Mutating a nanobody against a DUF4404 protein

The target was a DUF4404 domain-containing protein from Chloroflexota.

Target sequence: MEKNELHDLLNQLHQEIKKTKEVDDKGLALLRDLEADIAALLDRSDETFEPVKSSVFKNMSDTIVHFEVTHPTLTDQVTKISDILSGAGI

Starting nanobody, numbered sequentially along the chain: QVQLVESGGGLVQPGGSLRLSCVDSRSVFFIRNKNWYRQAPGKERELVAALDTDGNTNYADSVKGRFTISRDNAKNTVYLQMRDLKPEDTAVYYCNLNGVFGGGDNPWGQGTQVTVSS

Every structure and every effect on binding here was computed, and none was measured.

We began in the binder's CDR2, with T to S at position 53. The threonine made a hydrogen bond to the target's K18. This mutation was expected to weaken the complex greatly, and the variant could not be placed reliably on the target. Serine keeps the hydroxyl, so the missing methyl group may have helped to orient it or to support the loop.

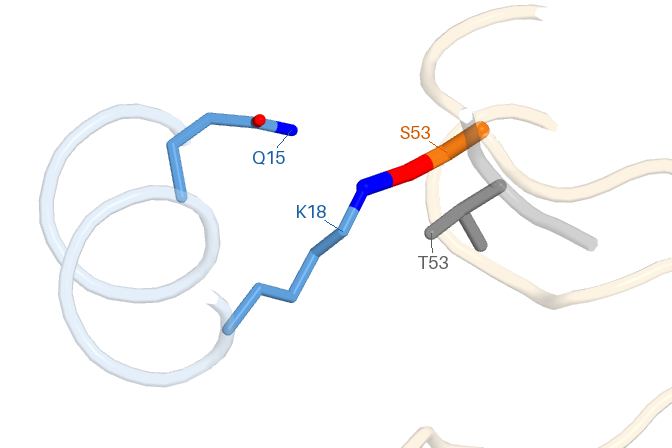
T to S at position 53 near the target's Q15 and K18, with the old side chain gray, the new one orange and target residues blue. Here and below, any dashes link polar atoms that lie close in one sampled model; a bond that most other predictions lack is treated as absent in the text.

Trial 2 moved to CDR3, with G to V at position 104, where the glycine only grazed the target's A36. The binder bearing valine was predicted to engage the target far less tightly than the baseline, still our starting design. Its position was uncertain. Glycine allows backbone angles that branched valine resists, so loop shape may have mattered more than that faint contact.

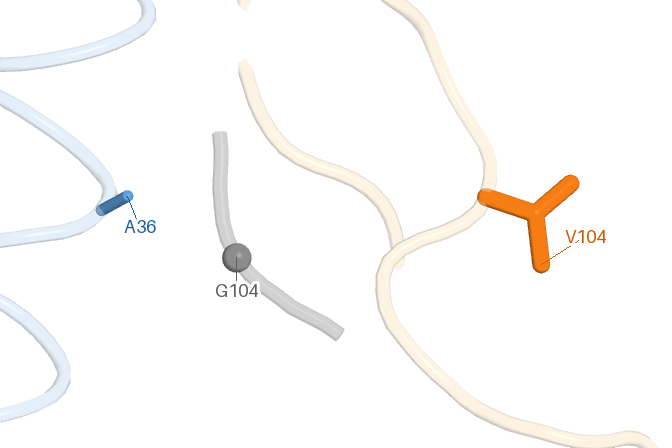
G to V at position 104, overlaid on the baseline pose beside the target's A36.

Trial 3 combined D to S at position 54, G to R at 102 and G to S at 104. D54 formed a salt bridge with the target's K18, the backbone of G102 hydrogen-bonded to its E35, and G104 lay at the edge of its A36. The predicted result was a large loss of binding, with no dependable arrangement of the chains. Removing a charge partner and replacing flexible glycines could each have hurt.

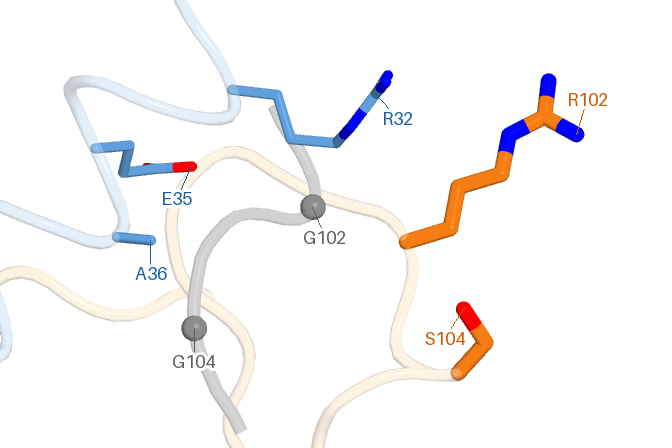
G to R at 102 and G to S at 104, overlaid on the baseline pose near the target's R32, E35 and A36.

Next we took position 102 alone, G to Q, at the glycine whose backbone bonded to the target's E35. The expected effect on affinity was strongly detrimental. No trustworthy complex emerged. Glutamine can make hydrogen bonds of its own, but a side chain here probably crowded the target helix or bent the backbone away from the glutamate.

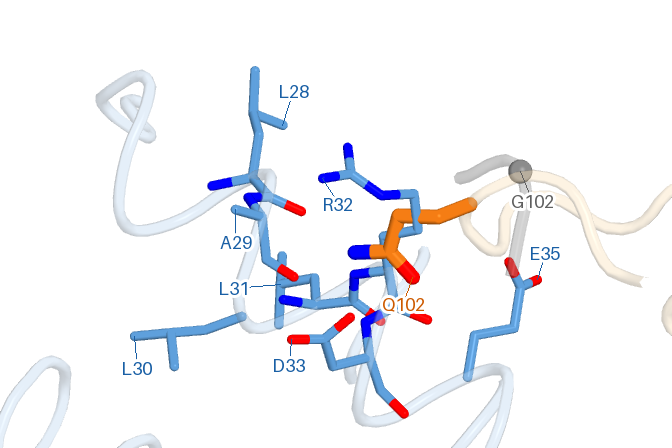
G to Q at position 102, overlaid on the baseline pose near the target's L28, L31, R32 and E35.

Trial 5 went one residue along, G to R at position 103. This glycine also used its backbone to bond to the target's E35. The variant was predicted to bind much less avidly than the baseline, and its contacts could not be assigned. An arginine near a glutamate sounds attractive, but the existing bond came from the main chain, whose shape may have depended on glycine.

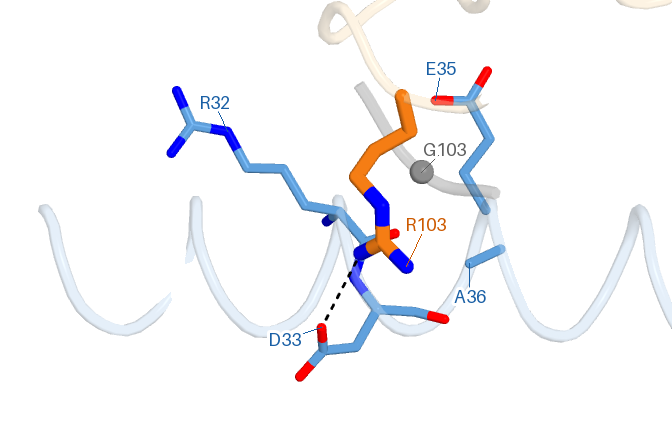
G to R at position 103 near the target's R32, D33, E35 and A36.

Trial 6 brought together I to V at position 31, F to Y at 101 and G to D at 103. I31, in CDR1, rested against the target's H14. F101 nestled among the target's I17, K18, L28, L31, R32 and E35, and its backbone, like that of G103, bonded to E35. What we got was a steep decline in predicted binding and an unresolved interface. Aspartate could have repelled E35, though with the other mutations present we could not single it out.

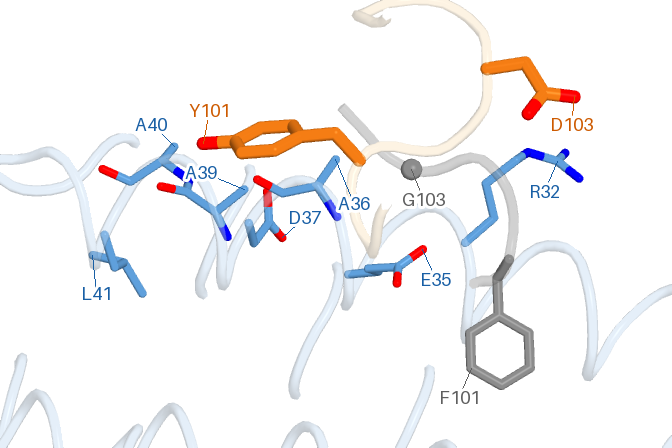
F to Y at 101 and G to D at 103, overlaid on the baseline pose near the target's R32, E35, A36 and A39.

In trial 7 we tried G to S at position 103, again at a backbone partner of the target's E35. The complex was expected to be much weaker, and no binding mode could be trusted. Small, neutral serine had now fared like long, charged arginine. That suggested a need for glycine itself, whether for its flexibility or for its lack of a side chain.

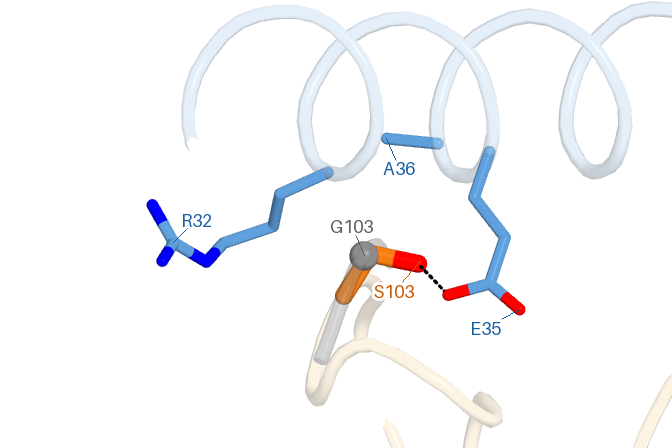
G to S at position 103 beside the target's R32, E35 and A36.

Trial 8 was G to P at position 104, the residue that brushed the target's A36. This binder was modelled as holding the target far less tightly than the baseline, without a clear docking position. Proline locks the backbone and removes its amide hydrogen. As with valine, restricting this position may have disturbed the neighbouring residues that reached E35.

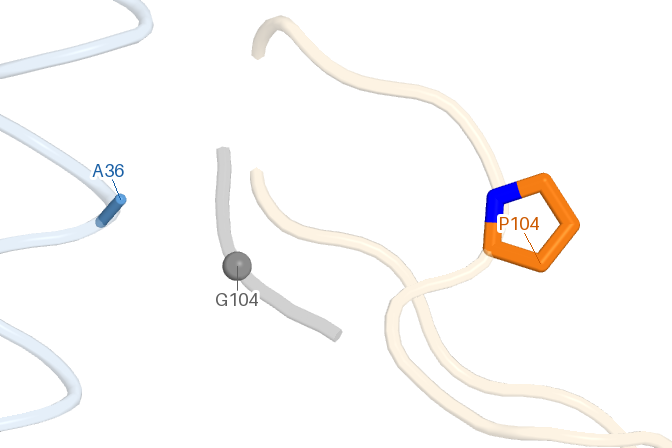
G to P at position 104, overlaid on the baseline pose next to the target's A36.

Then came F to H at position 101. The phenylalanine lay against the target's I17, L28 and L31, as well as K18, R32 and E35. The computed result was a large loss relative to the baseline, and the interface became indeterminate. Histidine keeps a flat ring but is smaller and more polar, probably a poor match for a patch lined with leucine and isoleucine.

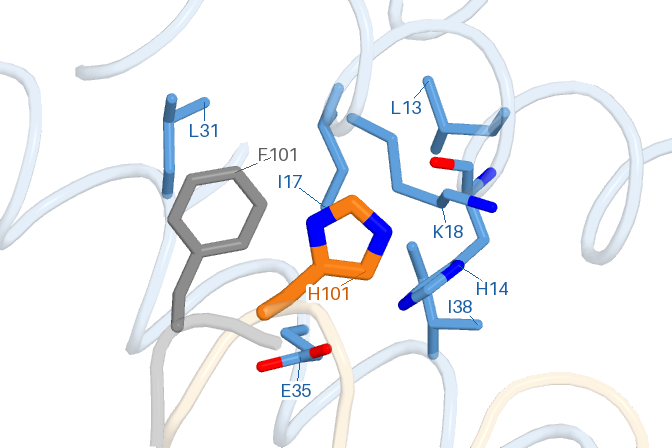
F to H at position 101, overlaid on the baseline pose among the target's H14, I17, K18, L31 and E35.

Trial 10 joined V to I at position 28, I to L at 31 and G to P at 104. V28 sat against the target's A39 and L42, I31 against its H14, and G104 just reached its A36. The predicted effect on affinity was severely detrimental, with no reliable fit. Proline alone had already done as much, so we learned little about the conservative CDR1 mutations.

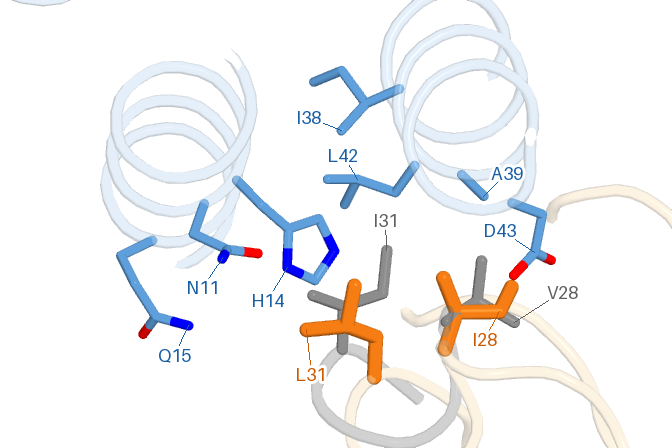
V to I at 28 and I to L at 31 near the target's H14, A39, L42 and D43.

For trial 11 we had S to P at position 27, V to P at 28 and F to Y at 101. S27 touched the target's L42 and made a backbone hydrogen bond to its D43. V28 leaned on the target's A39 and L42, and F101 filled the patch around its I17 and L31. This variant was likely, by prediction, to bind far less avidly than the baseline. Its placement was doubtful. Consecutive prolines could have reshaped CDR1, but their effect was inseparable from the tyrosine's.

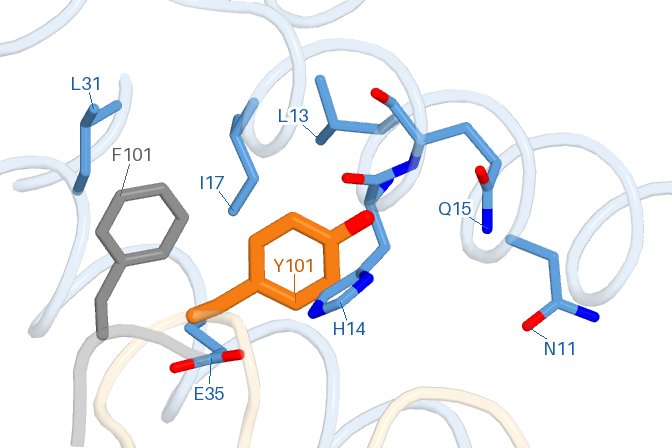
F to Y at position 101, overlaid on the baseline pose near the target's H14, I17, L31 and E35.

Trial 12 rewrote a stretch of CDR3, with F to M at position 101, G to E at 102 and G to W at 103. All three original residues bonded through their backbones to the target's E35, and F101 added its hydrophobic packing. Predicted binding dropped sharply, leaving no credible contacts to inspect. The lost ring, an acid beside E35 and a bulky tryptophan were all plausible causes.

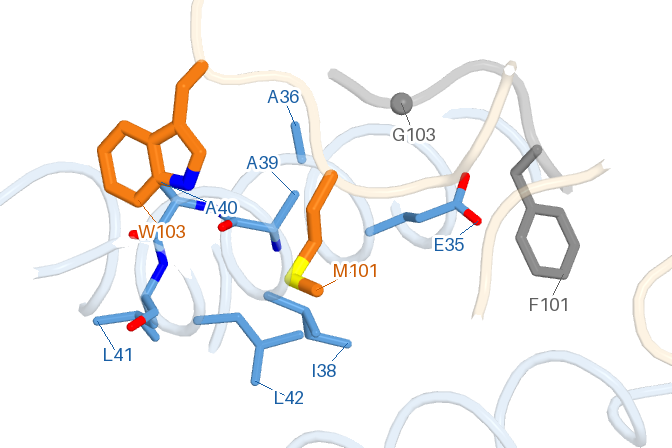
F to M at 101 and G to W at 103, overlaid on the baseline pose near the target's E35, A36, A39 and L42.

Trial 13 tested F to Y at position 101 by itself, on the ring that met the target's I17, L28 and L31. The mutation was expected to weaken the complex substantially, and the binder's location was left uncertain. Tyrosine adds only a hydroxyl, which may have lacked room or a bonding partner. Together with histidine, it suggested that this site disfavored polar rings, and it could by itself have explained trials 6 and 11.

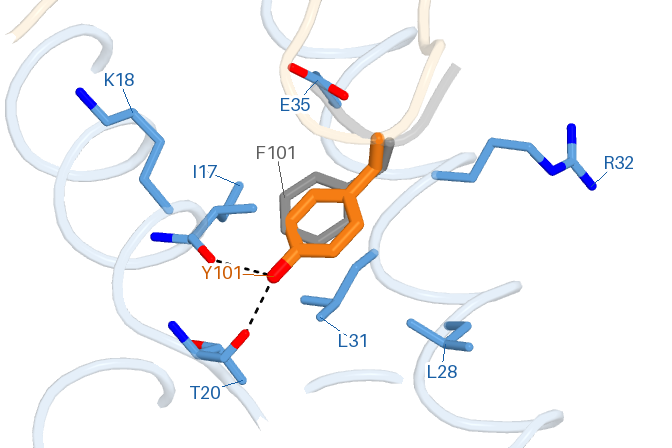
F to Y at position 101 among the target's I17, K18, L28, L31, R32 and E35.

Back in CDR1, trial 14 was S to I at position 27. The serine contacted the target's L42, with its backbone bonded to D43. The binder bearing isoleucine was predicted to engage the target much less tightly than the baseline, and gave no convincing complex. Despite the nearby leucine, a branched, nonpolar side chain may have fitted badly at the polar end of this target helix.

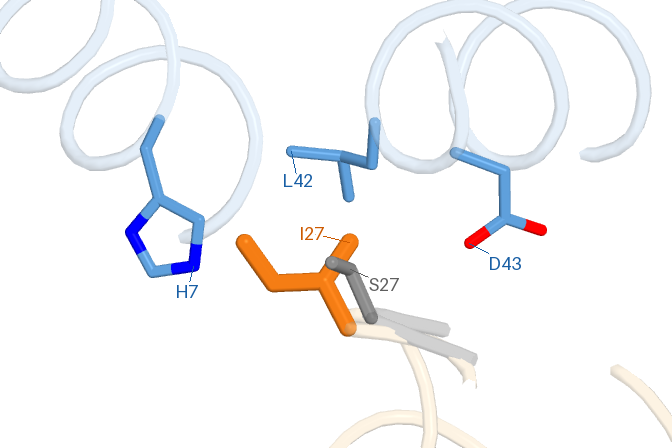
S to I at position 27 near the target's H7, L42 and D43.

Trial 15 combined S to N at position 27, V to A at 28 and D to E at 54. S27 met the target's L42 and D43, V28 its A39 and L42, and D54 paired with its K18. The predicted result was a gain in binding, and this variant became the baseline, with all three mutations carried forward.

N27 now hydrogen-bonded to the backbone of the target's L42 and kept its own backbone bond to D43. A28 still touched the target's A39 and L42 and added a backbone bond to D43, while E54 preserved the salt bridge to K18. Elsewhere, the binder's F30 came against the target's N11 and L42, and the binder's R32 formed a salt bridge with D43. Perhaps a polar residue at 27 and a smaller one at 28 let CDR1 settle closer, but no single mutation could be given the credit.

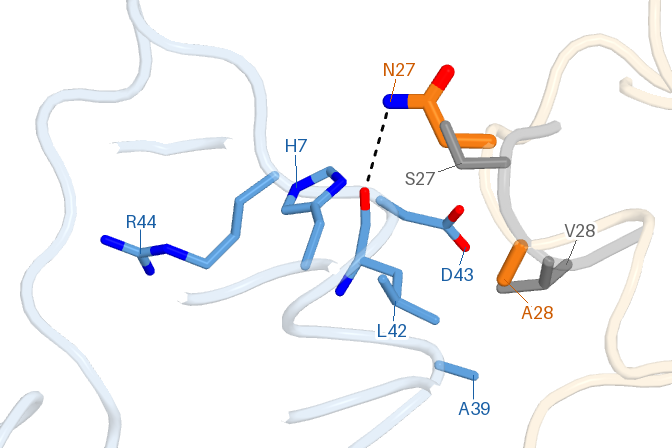
S to N at 27 and V to A at 28 beside the target's A39, L42, D43 and R44.

On that baseline, trial 16 made R to L at position 32, F to L at 101 and G to V at 103. The binder's R32 supplied the new salt bridge to the target's D43. F101 still lay by the target's I17 and L31 and, along with G103, bonded to E35. The expected effect on affinity was heavily detrimental, and the chains found no well-defined arrangement. Losing the charge, the ring or the glycine could each have contributed.

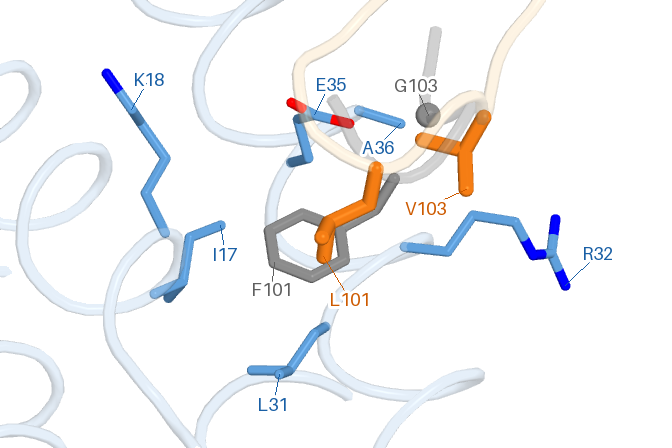
F to L at 101 and G to V at 103, overlaid on the baseline pose near the target's I17, L31, R32 and E35.

Trial 17 took R to L at position 26, F to Y at 101 and G to N at 104. The binder's R26 lay against the target's D43, F101 occupied its hydrophobic patch, and G104 skimmed its A36. The variant was predicted to bind far less avidly than the baseline, with no interface we could rely on. Tyrosine at 101 and other replacements at 104 had already been costly, so the role of R26 stayed open.

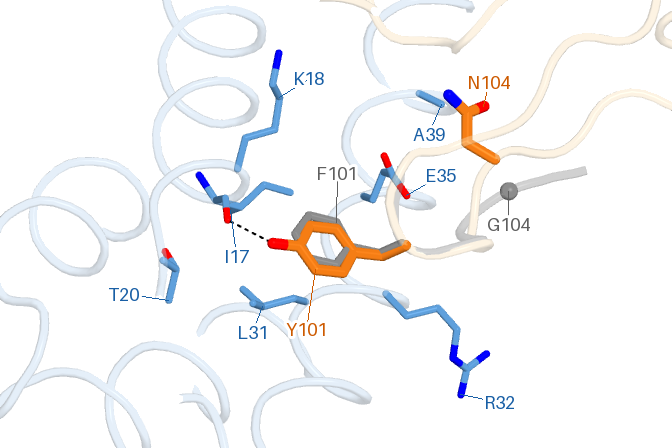
F to Y at 101 and G to N at 104 near the target's I17, K18, L31, E35 and A39.

Trial 18 was F to H at position 30, in CDR1, where the phenylalanine rested on the target's N11 and L42. Here we got an improvement in predicted binding over the baseline, and the mutation was kept. H30 gave up the packing on L42 and made a hydrogen bond to N11. The same swap had been costly at 101, but here the ring faced an asparagine, whose amide probably suited a polar partner.

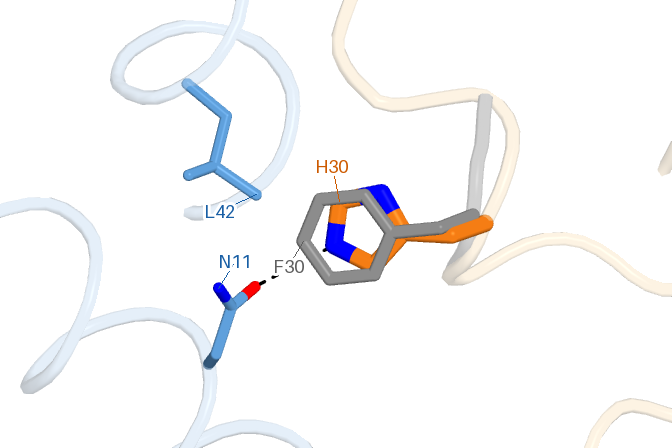
F to H at position 30 beside the target's N11 and L42.

That variant was the best overall. It carried N27, A28, H30 and E54 and was predicted to bind better than the starting design, although confidence in its interface was only moderate.

Final sequence: QVQLVESGGGLVQPGGSLRLSCVDSRNAFHIRNKNWYRQAPGKERELVAALDTEGNTNYADSVKGRFTISRDNAKNTVYLQMRDLKPEDTAVYYCNLNGVFGGGDNPWGQGTQVTVSS

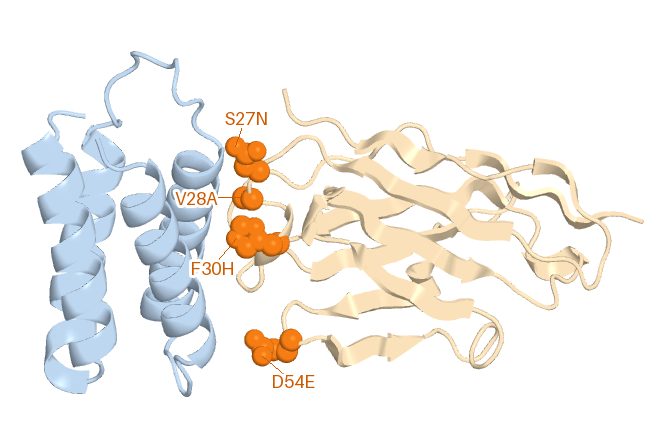
The final complex, with the target pale blue, the binder pale orange and the side chains that differ from the start as orange spheres.

So what did this target want? In CDR3, the predictions favored phenylalanine at 101, against the target's I17, L28 and L31, and a backbone from V100 through G103 that could bond to its E35. They favored glycine at 102, 103 and 104, even where it hardly touched the target. In CDR2, they favored threonine at 53 and an acidic side chain at 54, both facing the target's K18.

In CDR1, the preferred combination was polar N27 and small A28 at the target's L42 and D43, with a hydrogen-bonding histidine at 30 for its N11. The binder's I31 provided nonpolar packing on H14, A39 and L42, and its R32 a positive charge for D43, though neither was tested alone. The predictions argued against polar rings at 101, replacing the glycines at 102 to 104, isoleucine at 27, and even trimming threonine to serine at 53.